Engineer: The target is a DUF600 family protein, with this sequence: MTDNTPYLVKQGELQEEAAKWLYYNLPEQGWESCYMEYRQAGPIAEAVVRCTMTDGNVEPISPPSKLIDALMNLRDQMATLGKGAWLSMTLDINKAGKYHYTFNYDERPKWLGDVLDEVYVKDLQKYPRPAEAIPDWYPVSNG

The starting design is a 65-residue minibinder: SEEEAKKKMRALGNKILKENPDKIDMIIFTMNAAPDPDEPDFGALILTVLSGGLEEEFIEKYPKQ

This is the structural model for those sequences.
Amino acid sequence: MTDNTPYLVKQGELQEEAAKWLYYNLPEQGWESCYMEYRQAGPIAEAVVRCTMTDGNVEPISPPSKLIDALMNLRDQMATLGKGAWLSMTLDINKAGKYHYTFNYDERPKWLGDVLDEVYVKDLQKYPRPAEAIPDWYPVSNG
Amino acid sequence: SEEEAKKKMRALGNKILKENPDKIDMIIFTMNAAPDPDEPDFGALILTVLSGGLEEEFIEKYPKQ
Repeated sequence: MTDNTPYLVKQGELQEEAAKWLYYNLPEQGWESCYMEYRQAGPIAEAVVRCTMTDGNVEPISPPSKLIDALMNLRDQMATLGKGAWLSMTLDINKAGKYHYTFNYDERPKWLGDVLDEVYVKDLQKYPRPAEAIPDWYPVSNG
Repeated sequence: SEEEAKKKMRALGNKILKENPDKIDMIIFTMNAAPDPDEPDFGALILTVLSGGLEEEFIEKYPKQ
């Protein structure tokens, strides 16, 4: 079990790094919470950040490139267990700096537009999964 | 409309991937704030191509029209 200690520490460090890039990209005040969606399959990714302001308006936030880089690194790190890469994630942050992640390995991401099946095939080739971890809907090679 | 623009941007991304096998590292869609004061304050879906230094080639091949 010593093999899991460096992995979990690295995952936690990358999660904290990404959360900090998001948090410190927000205004110092005037907001209540921030919600990020990030999804990736092969060479395709989407990032959406929406901030709920103190006045109740929900405003889009341009994600900084370092946030996207950190999330791609997090995804690579989490895939080192050989169980594939998650296809989507959410990140919630409040103004106190408390954050929470979710990761989705099994559900088809809710993309903003159409996604080619080949991106999923490429993602599986790069981040292999055991056969029992491949969802029924997931396009595989020989398609 | 905003919905129509998102569909166009996604279609462009799919076209780039299909026409350039093995040349694309990433295509990243971000919902960005619109910084131009003459445009609406709605977020805009922006496409970024990472291709290991071929970005100028893609700009010329896929103009913003």

How does it sit on the target?

Analyst: Every structure and outcome here is computed, so each verdict reflects a prediction of the interface and not a measurement. The binder's first strand runs alongside a target strand, with binder I27 and F29 making backbone hydrogen bonds to target P43, A45 and A47. Binder M26 rests against target Q40, P43, A45 and M72, while I28 meets target I68 and T30 meets target P63. From the binder's first helix, R10 forms a salt bridge with target E46, N14 bonds to the backbone of target D114, and L17 covers target P43 and I44.

Engineer: What does L17V do in that helix?

Analyst: Predicted affinity is lower. Leucine reaches target P43 and I44, whereas the valine variant has no reliable placement. Valine is shorter and less suited to a helix, so either reach or helix stability could be responsible.

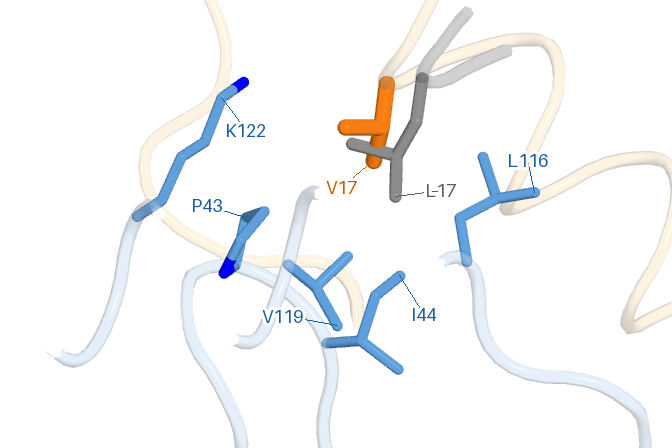
Binder L17V near target P43, I44 and L116, with the old side chain gray, the new one orange and target residues blue. Each close-up shows one of several predicted models, with close polar atoms joined by dashes; some don't hold up in repeat predictions, and the text doesn't count them.

Engineer: How about M31Q, in the first strand?

Analyst: It ranks higher and becomes the incumbent. Methionine lies against target V48 and pairs its backbone with target A47. Glutamine gives those up for a hydrogen bond to target R50, which suggests that a neutral polar group suits the spot beside this arginine. Elsewhere, binder K6 gains contact with target L112, and binder A33 loses its bond to target S62.

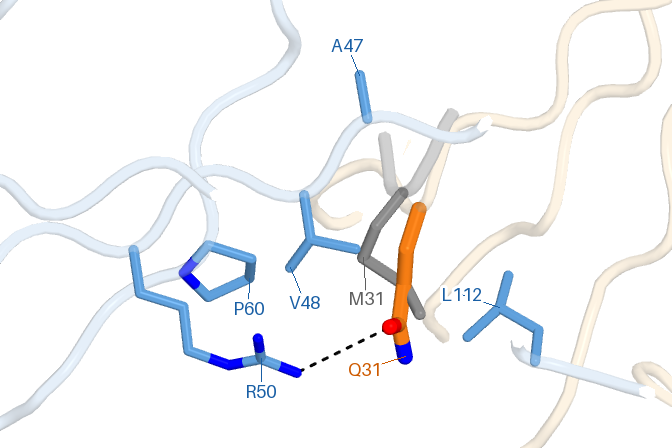
Binder M31Q with target A47, V48 and R50.

Engineer: And I27D, on the same strand?

Analyst: That is predicted to destabilize the complex severely. Isoleucine touches target I44 while its backbone pairs with target P43 and A45. With aspartate, the binder's position becomes uncertain. A charge probably fits poorly against I44, and aspartate is also a weak strand former.

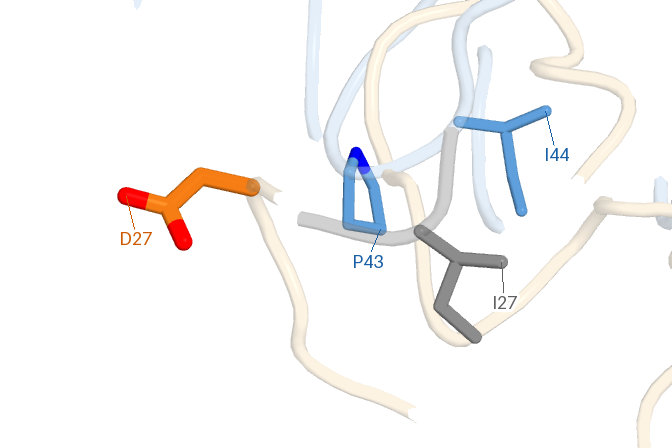
Binder I27D, overlaid on the earlier design's pose, beside target P43 and I44.

Engineer: What comes of D25H+G43N?

Analyst: The pair is expected to help, and both join M31Q in the incumbent. Binder position 25 only grazes target P43, before and after. In the second strand, the new N43 brushes target P60, where glycine has no steady contact. The clearer change is new backbone pairing, of binder Q31 with target S62 and binder A33 with target P60. That may explain the gain, but neither mutation can be credited separately.

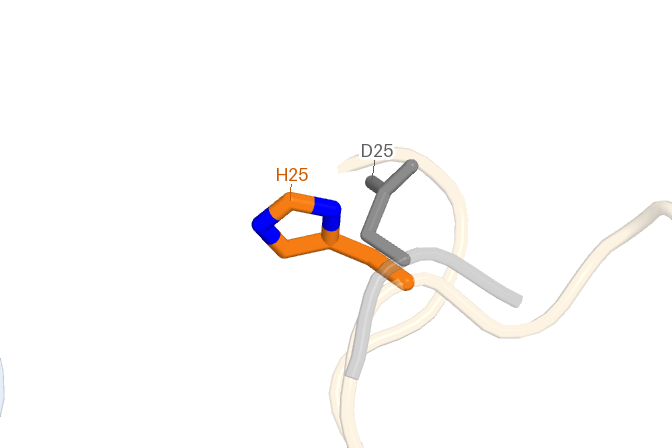
Binder D25H, with no target residue near enough to be drawn.

Engineer: What happens with L17E?

Analyst: Predicted affinity is far lower. Leucine's packing against target P43 and I44 gives way to an unreliable pose. Glutamate is comfortable in helices, so the likelier problem is a charge on that nonpolar patch.

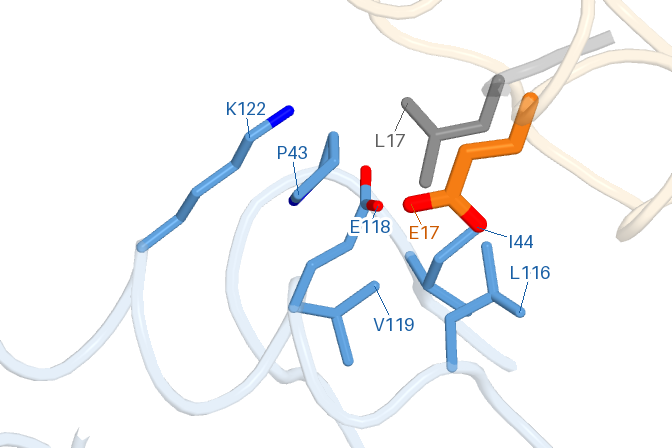
Binder L17E, superimposed on the earlier design's pose, near target P43, I44 and E118.

Engineer: Where does M26Y+A33I land?

Analyst: It ranks far below the incumbent. Binder M26 fits among target Q40, P43, A45 and M72, and A33, in the loop after the strand, lies against target E59 and P60. The variant has no trustworthy arrangement to compare. A rigid ring or a branched side chain could crowd its site, but the two effects cannot be separated.

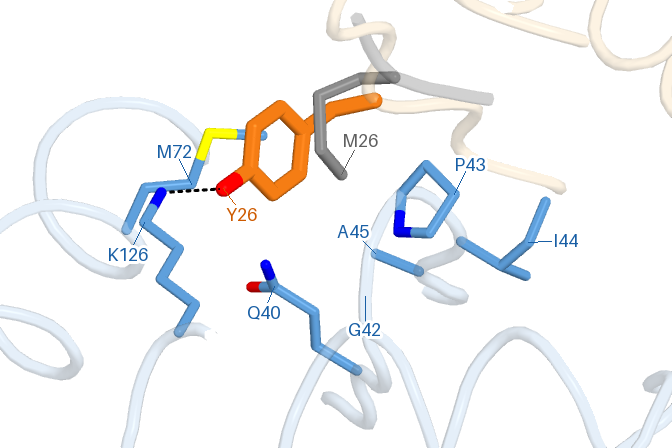
Binder M26Y among target Q40, P43, A45 and M72.

Engineer: What about K6G+L45I?

Analyst: Predicted affinity is about the same, so neither is kept. In the first helix, glycine retains only a trace of lysine's contact with target L112. In the second strand, isoleucine skims L112 just as leucine does. A new salt bridge between binder E2 and target R50 may offset the lost packing, or that packing may matter little.

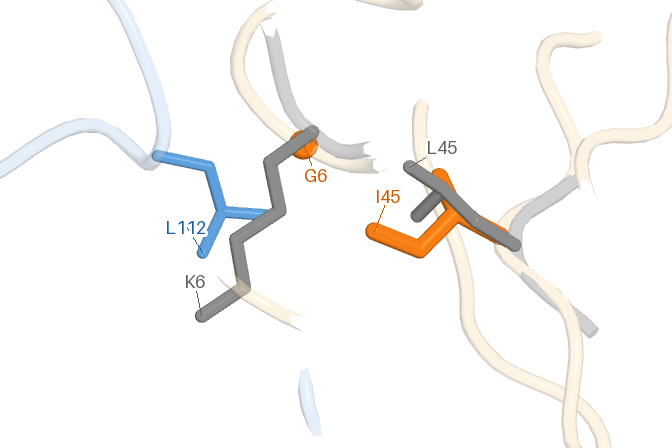
Binder K6G+L45I around target L112.

Engineer: How does Q31F+L45V fare?

Analyst: It is expected to hurt. Phenylalanine contacts target E46, V48 and L112, and its backbone pairs with target A47 instead of S62. Valine loses the faint contact with L112. Binder N14 also lets go of target D114 and L116, and binder N32 of target S62. The ring's added packing may come at the expense of those contacts, though either mutation could be responsible.

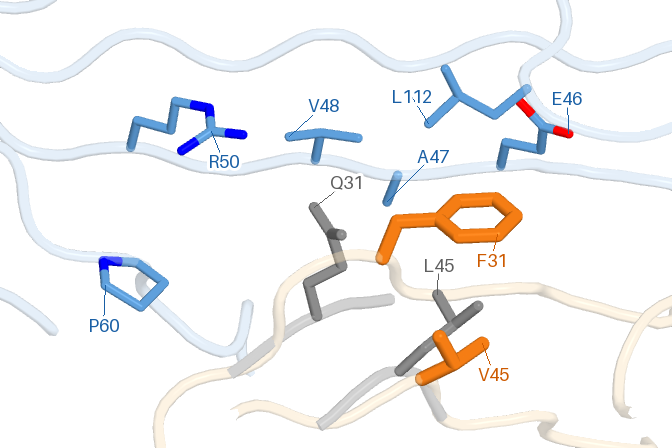
Binder Q31F+L45V with target E46, V48 and L112.

Engineer: And A33W, in the loop?

Analyst: This variant ranks far lower. Tryptophan lies against target E59 and P60 as alanine does, but the backbone hydrogen bond with P60 disappears. A plausible reading is that the large ring keeps the loop from sitting well against the target.

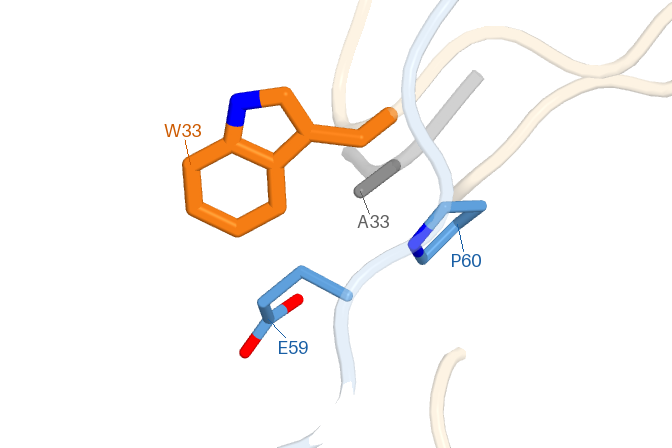
Binder A33W beside target E59 and P60.

Engineer: What does R10Y change?

Analyst: The ranking hardly moves, and the incumbent keeps arginine. Tyrosine replaces the salt bridge to target E46 with a hydrogen bond and lies against target L112, G113 and V115, so a positive charge seems dispensable here. Binder K18 and F29 gain packing on target L116 and I44, while the backbone pairing with target S62 and P60 is lost. These changes may roughly cancel.

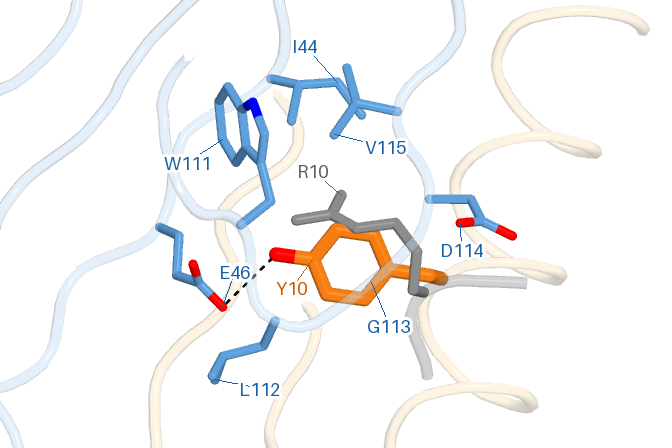
Binder R10Y with target E46, L112, G113 and V115.

Engineer: What is the outcome for L17P?

Analyst: It is predicted to destabilize the complex greatly. Where leucine covers target P43 and I44, proline leaves no dependable pose. It lacks the backbone amide hydrogen that a helix needs, so it probably distorts the helix as well as removing the packing.

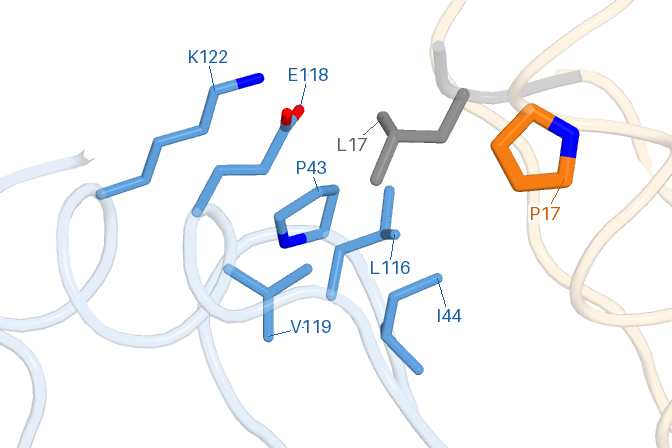
Binder L17P, placed on the earlier design's pose, near target P43, I44 and L116.

Engineer: How does P21E+A33Y compare?

Analyst: Predicted affinity is lower. Binder P21, in a loop, just reaches target K122, whereas glutamate sits near the like charge of target E118. Tyrosine at 33 still touches target P60 but loses the backbone bond to it and the contact with E59. Binder N14 and Q31 lose hydrogen bonds too. Repulsion and crowding are both plausible, and this pair cannot distinguish them.

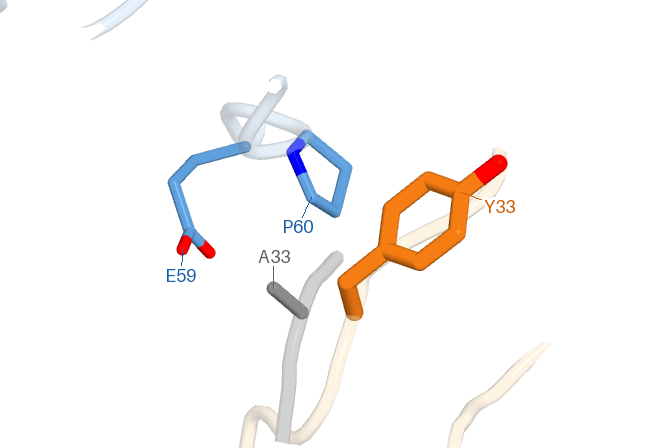
Binder A33Y next to target E59 and P60.

Engineer: What about L45W, in the second strand?

Analyst: Predicted affinity is far higher, and the incumbent now carries D25H+M31Q+G43N+L45W. Leucine scarcely reaches target L112, but tryptophan settles against both V48 and L112. Its broad ring probably covers a nonpolar surface that leucine, isoleucine and valine are too small to span. Binder R10 gains a bond to the backbone of target D114, and binder Q31 trades its pairing with target S62 for contact with P60 and a renewed bond to R50.

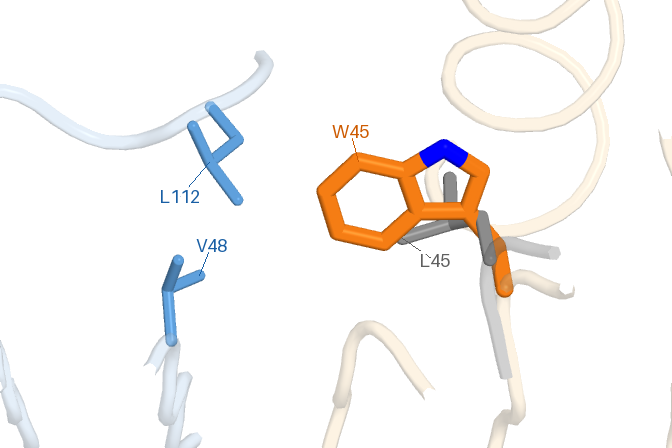
Binder L45W with target V48 and L112.

Engineer: Back on the first strand, what does T30M do?

Analyst: It is expected to hurt badly. Threonine sits against target P63, and with methionine the binder cannot be placed with confidence. A short, branched residue favors strand geometry, and there may be too little room for a longer one.

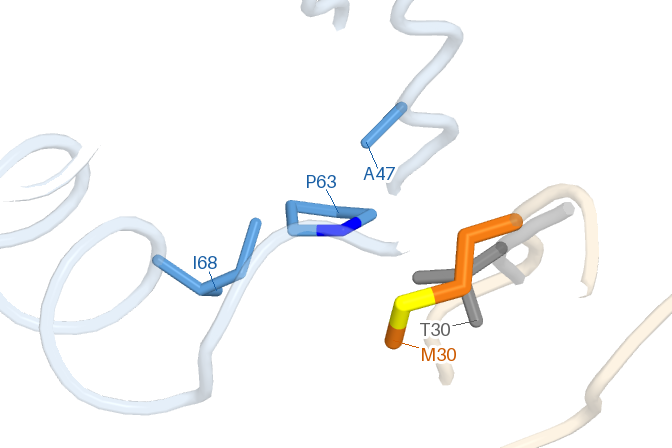
Binder T30M near target A47, P63 and I68.

Engineer: And Q31L beside it?

Analyst: That ranks lower. Leucine keeps contact with target P60 and adds V48 and a backbone bond with A47, but it cannot hydrogen-bond to target R50. Together with the methionine comparison, this suggests that glutamine's amide is worth more here than extra nonpolar packing.

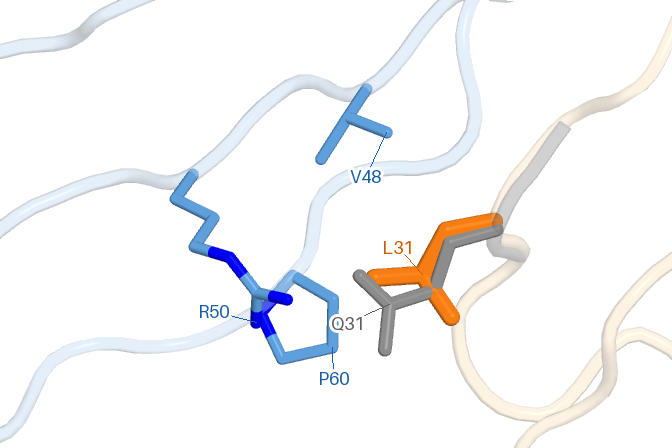
Binder Q31L with target V48, R50 and P60.

Engineer: What follows from R10I+M26A?

Analyst: Predicted affinity falls steeply. Isoleucine touches target L112 and G113 but loses arginine's salt bridge to E46 and its bond to the D114 backbone. Alanine loses target Q40 and hardly reaches P43 and M72. Binder Q31 also parts from target R50, and binder W45 from target V48. Both mutations remove interactions, so the cost cannot be assigned to one.

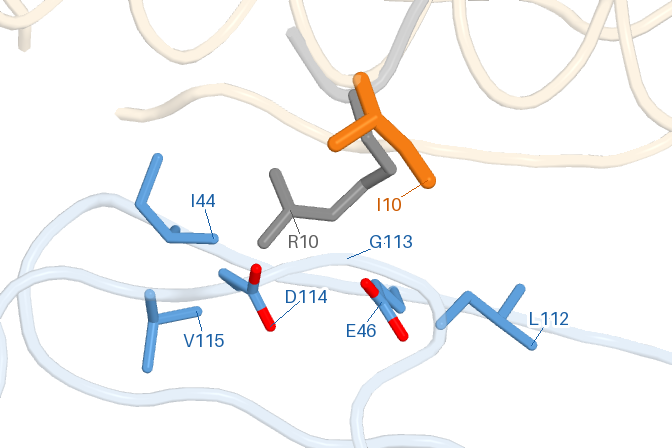
Binder R10I near target E46, L112, G113 and D114.

Engineer: How does L17G turn out?

Analyst: It ranks far lower. In this incumbent, leucine lies against target P43 and L116. Glycine makes no lasting contact, and binder R10 loses its bond to target D114. Removing the side chain probably leaves the patch uncovered and loosens the helix.

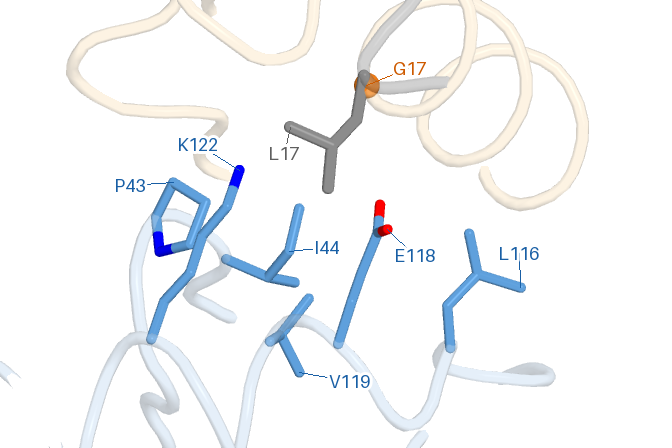
Binder L17G with target P43, I44 and L116.

Engineer: What about I28V+Q31K?

Analyst: The pair is predicted to destabilize the complex strongly. Valine keeps contact with target I68 and adds A45. Lysine pairs its backbone with target A47 but loses glutamine's contacts with R50 and P60. Binder W45 comes off target V48, and binder F29 shifts from target L112 to I44. A positive charge near R50 is a reasonable suspect, though a cost from valine cannot be excluded.

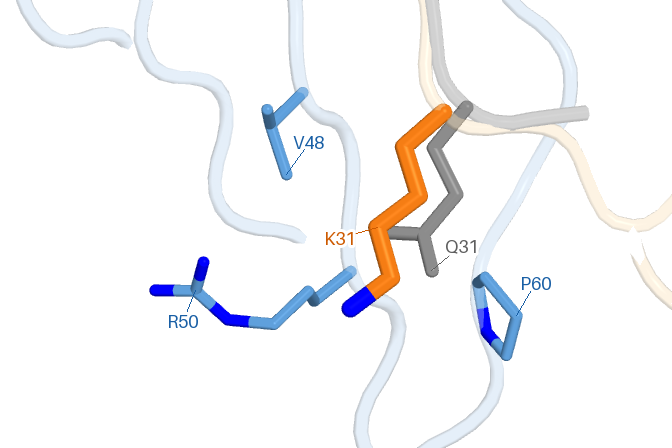
Binder Q31K beside target V48, R50 and P60.

Engineer: Which design is best overall?

Analyst: The one with D25H+M31Q+G43N+L45W, which ranks far higher than the start and has a confidently predicted interface. Its sequence is: SEEEAKKKMRALGNKILKENPDKIHMIIFTQNAAPDPDEPDFNAWILTVLSGGLEEEFIEKYPKQ

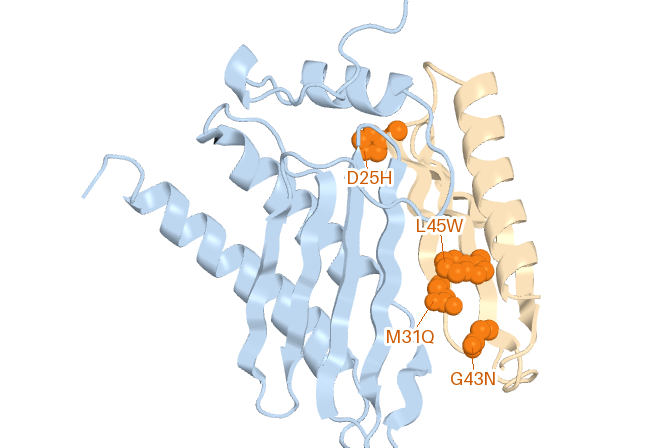
The whole final complex, with the target pale blue, the binder pale orange and the side chains that differ from the start as orange spheres.

Engineer: So what does this target want from a binder?

Analyst: The predictions favor a paired strand with nonpolar packing around it. Binder I27 and F29 supply the backbone bonds to target P43, A45 and A47, while M26, I28 and T30 cover target M72, I68 and P63. A large aromatic at binder position 45, reaching target V48 and L112, gives the clearest predicted gain. At binder position 17, leucine is preferred over valine, glutamate, proline and glycine.

Among the polar contacts, they favor glutamine at binder position 31, near target R50, and a side chain at 10 that can bond to target E46, with arginine and tyrosine about equal where compared. Binder H25 and N43 are supported only as a pair. The predictions argue against negative charge at binder positions 17 and 27, a long side chain at 30, and bulk at 33, where every variant with something larger than alanine ranks lower.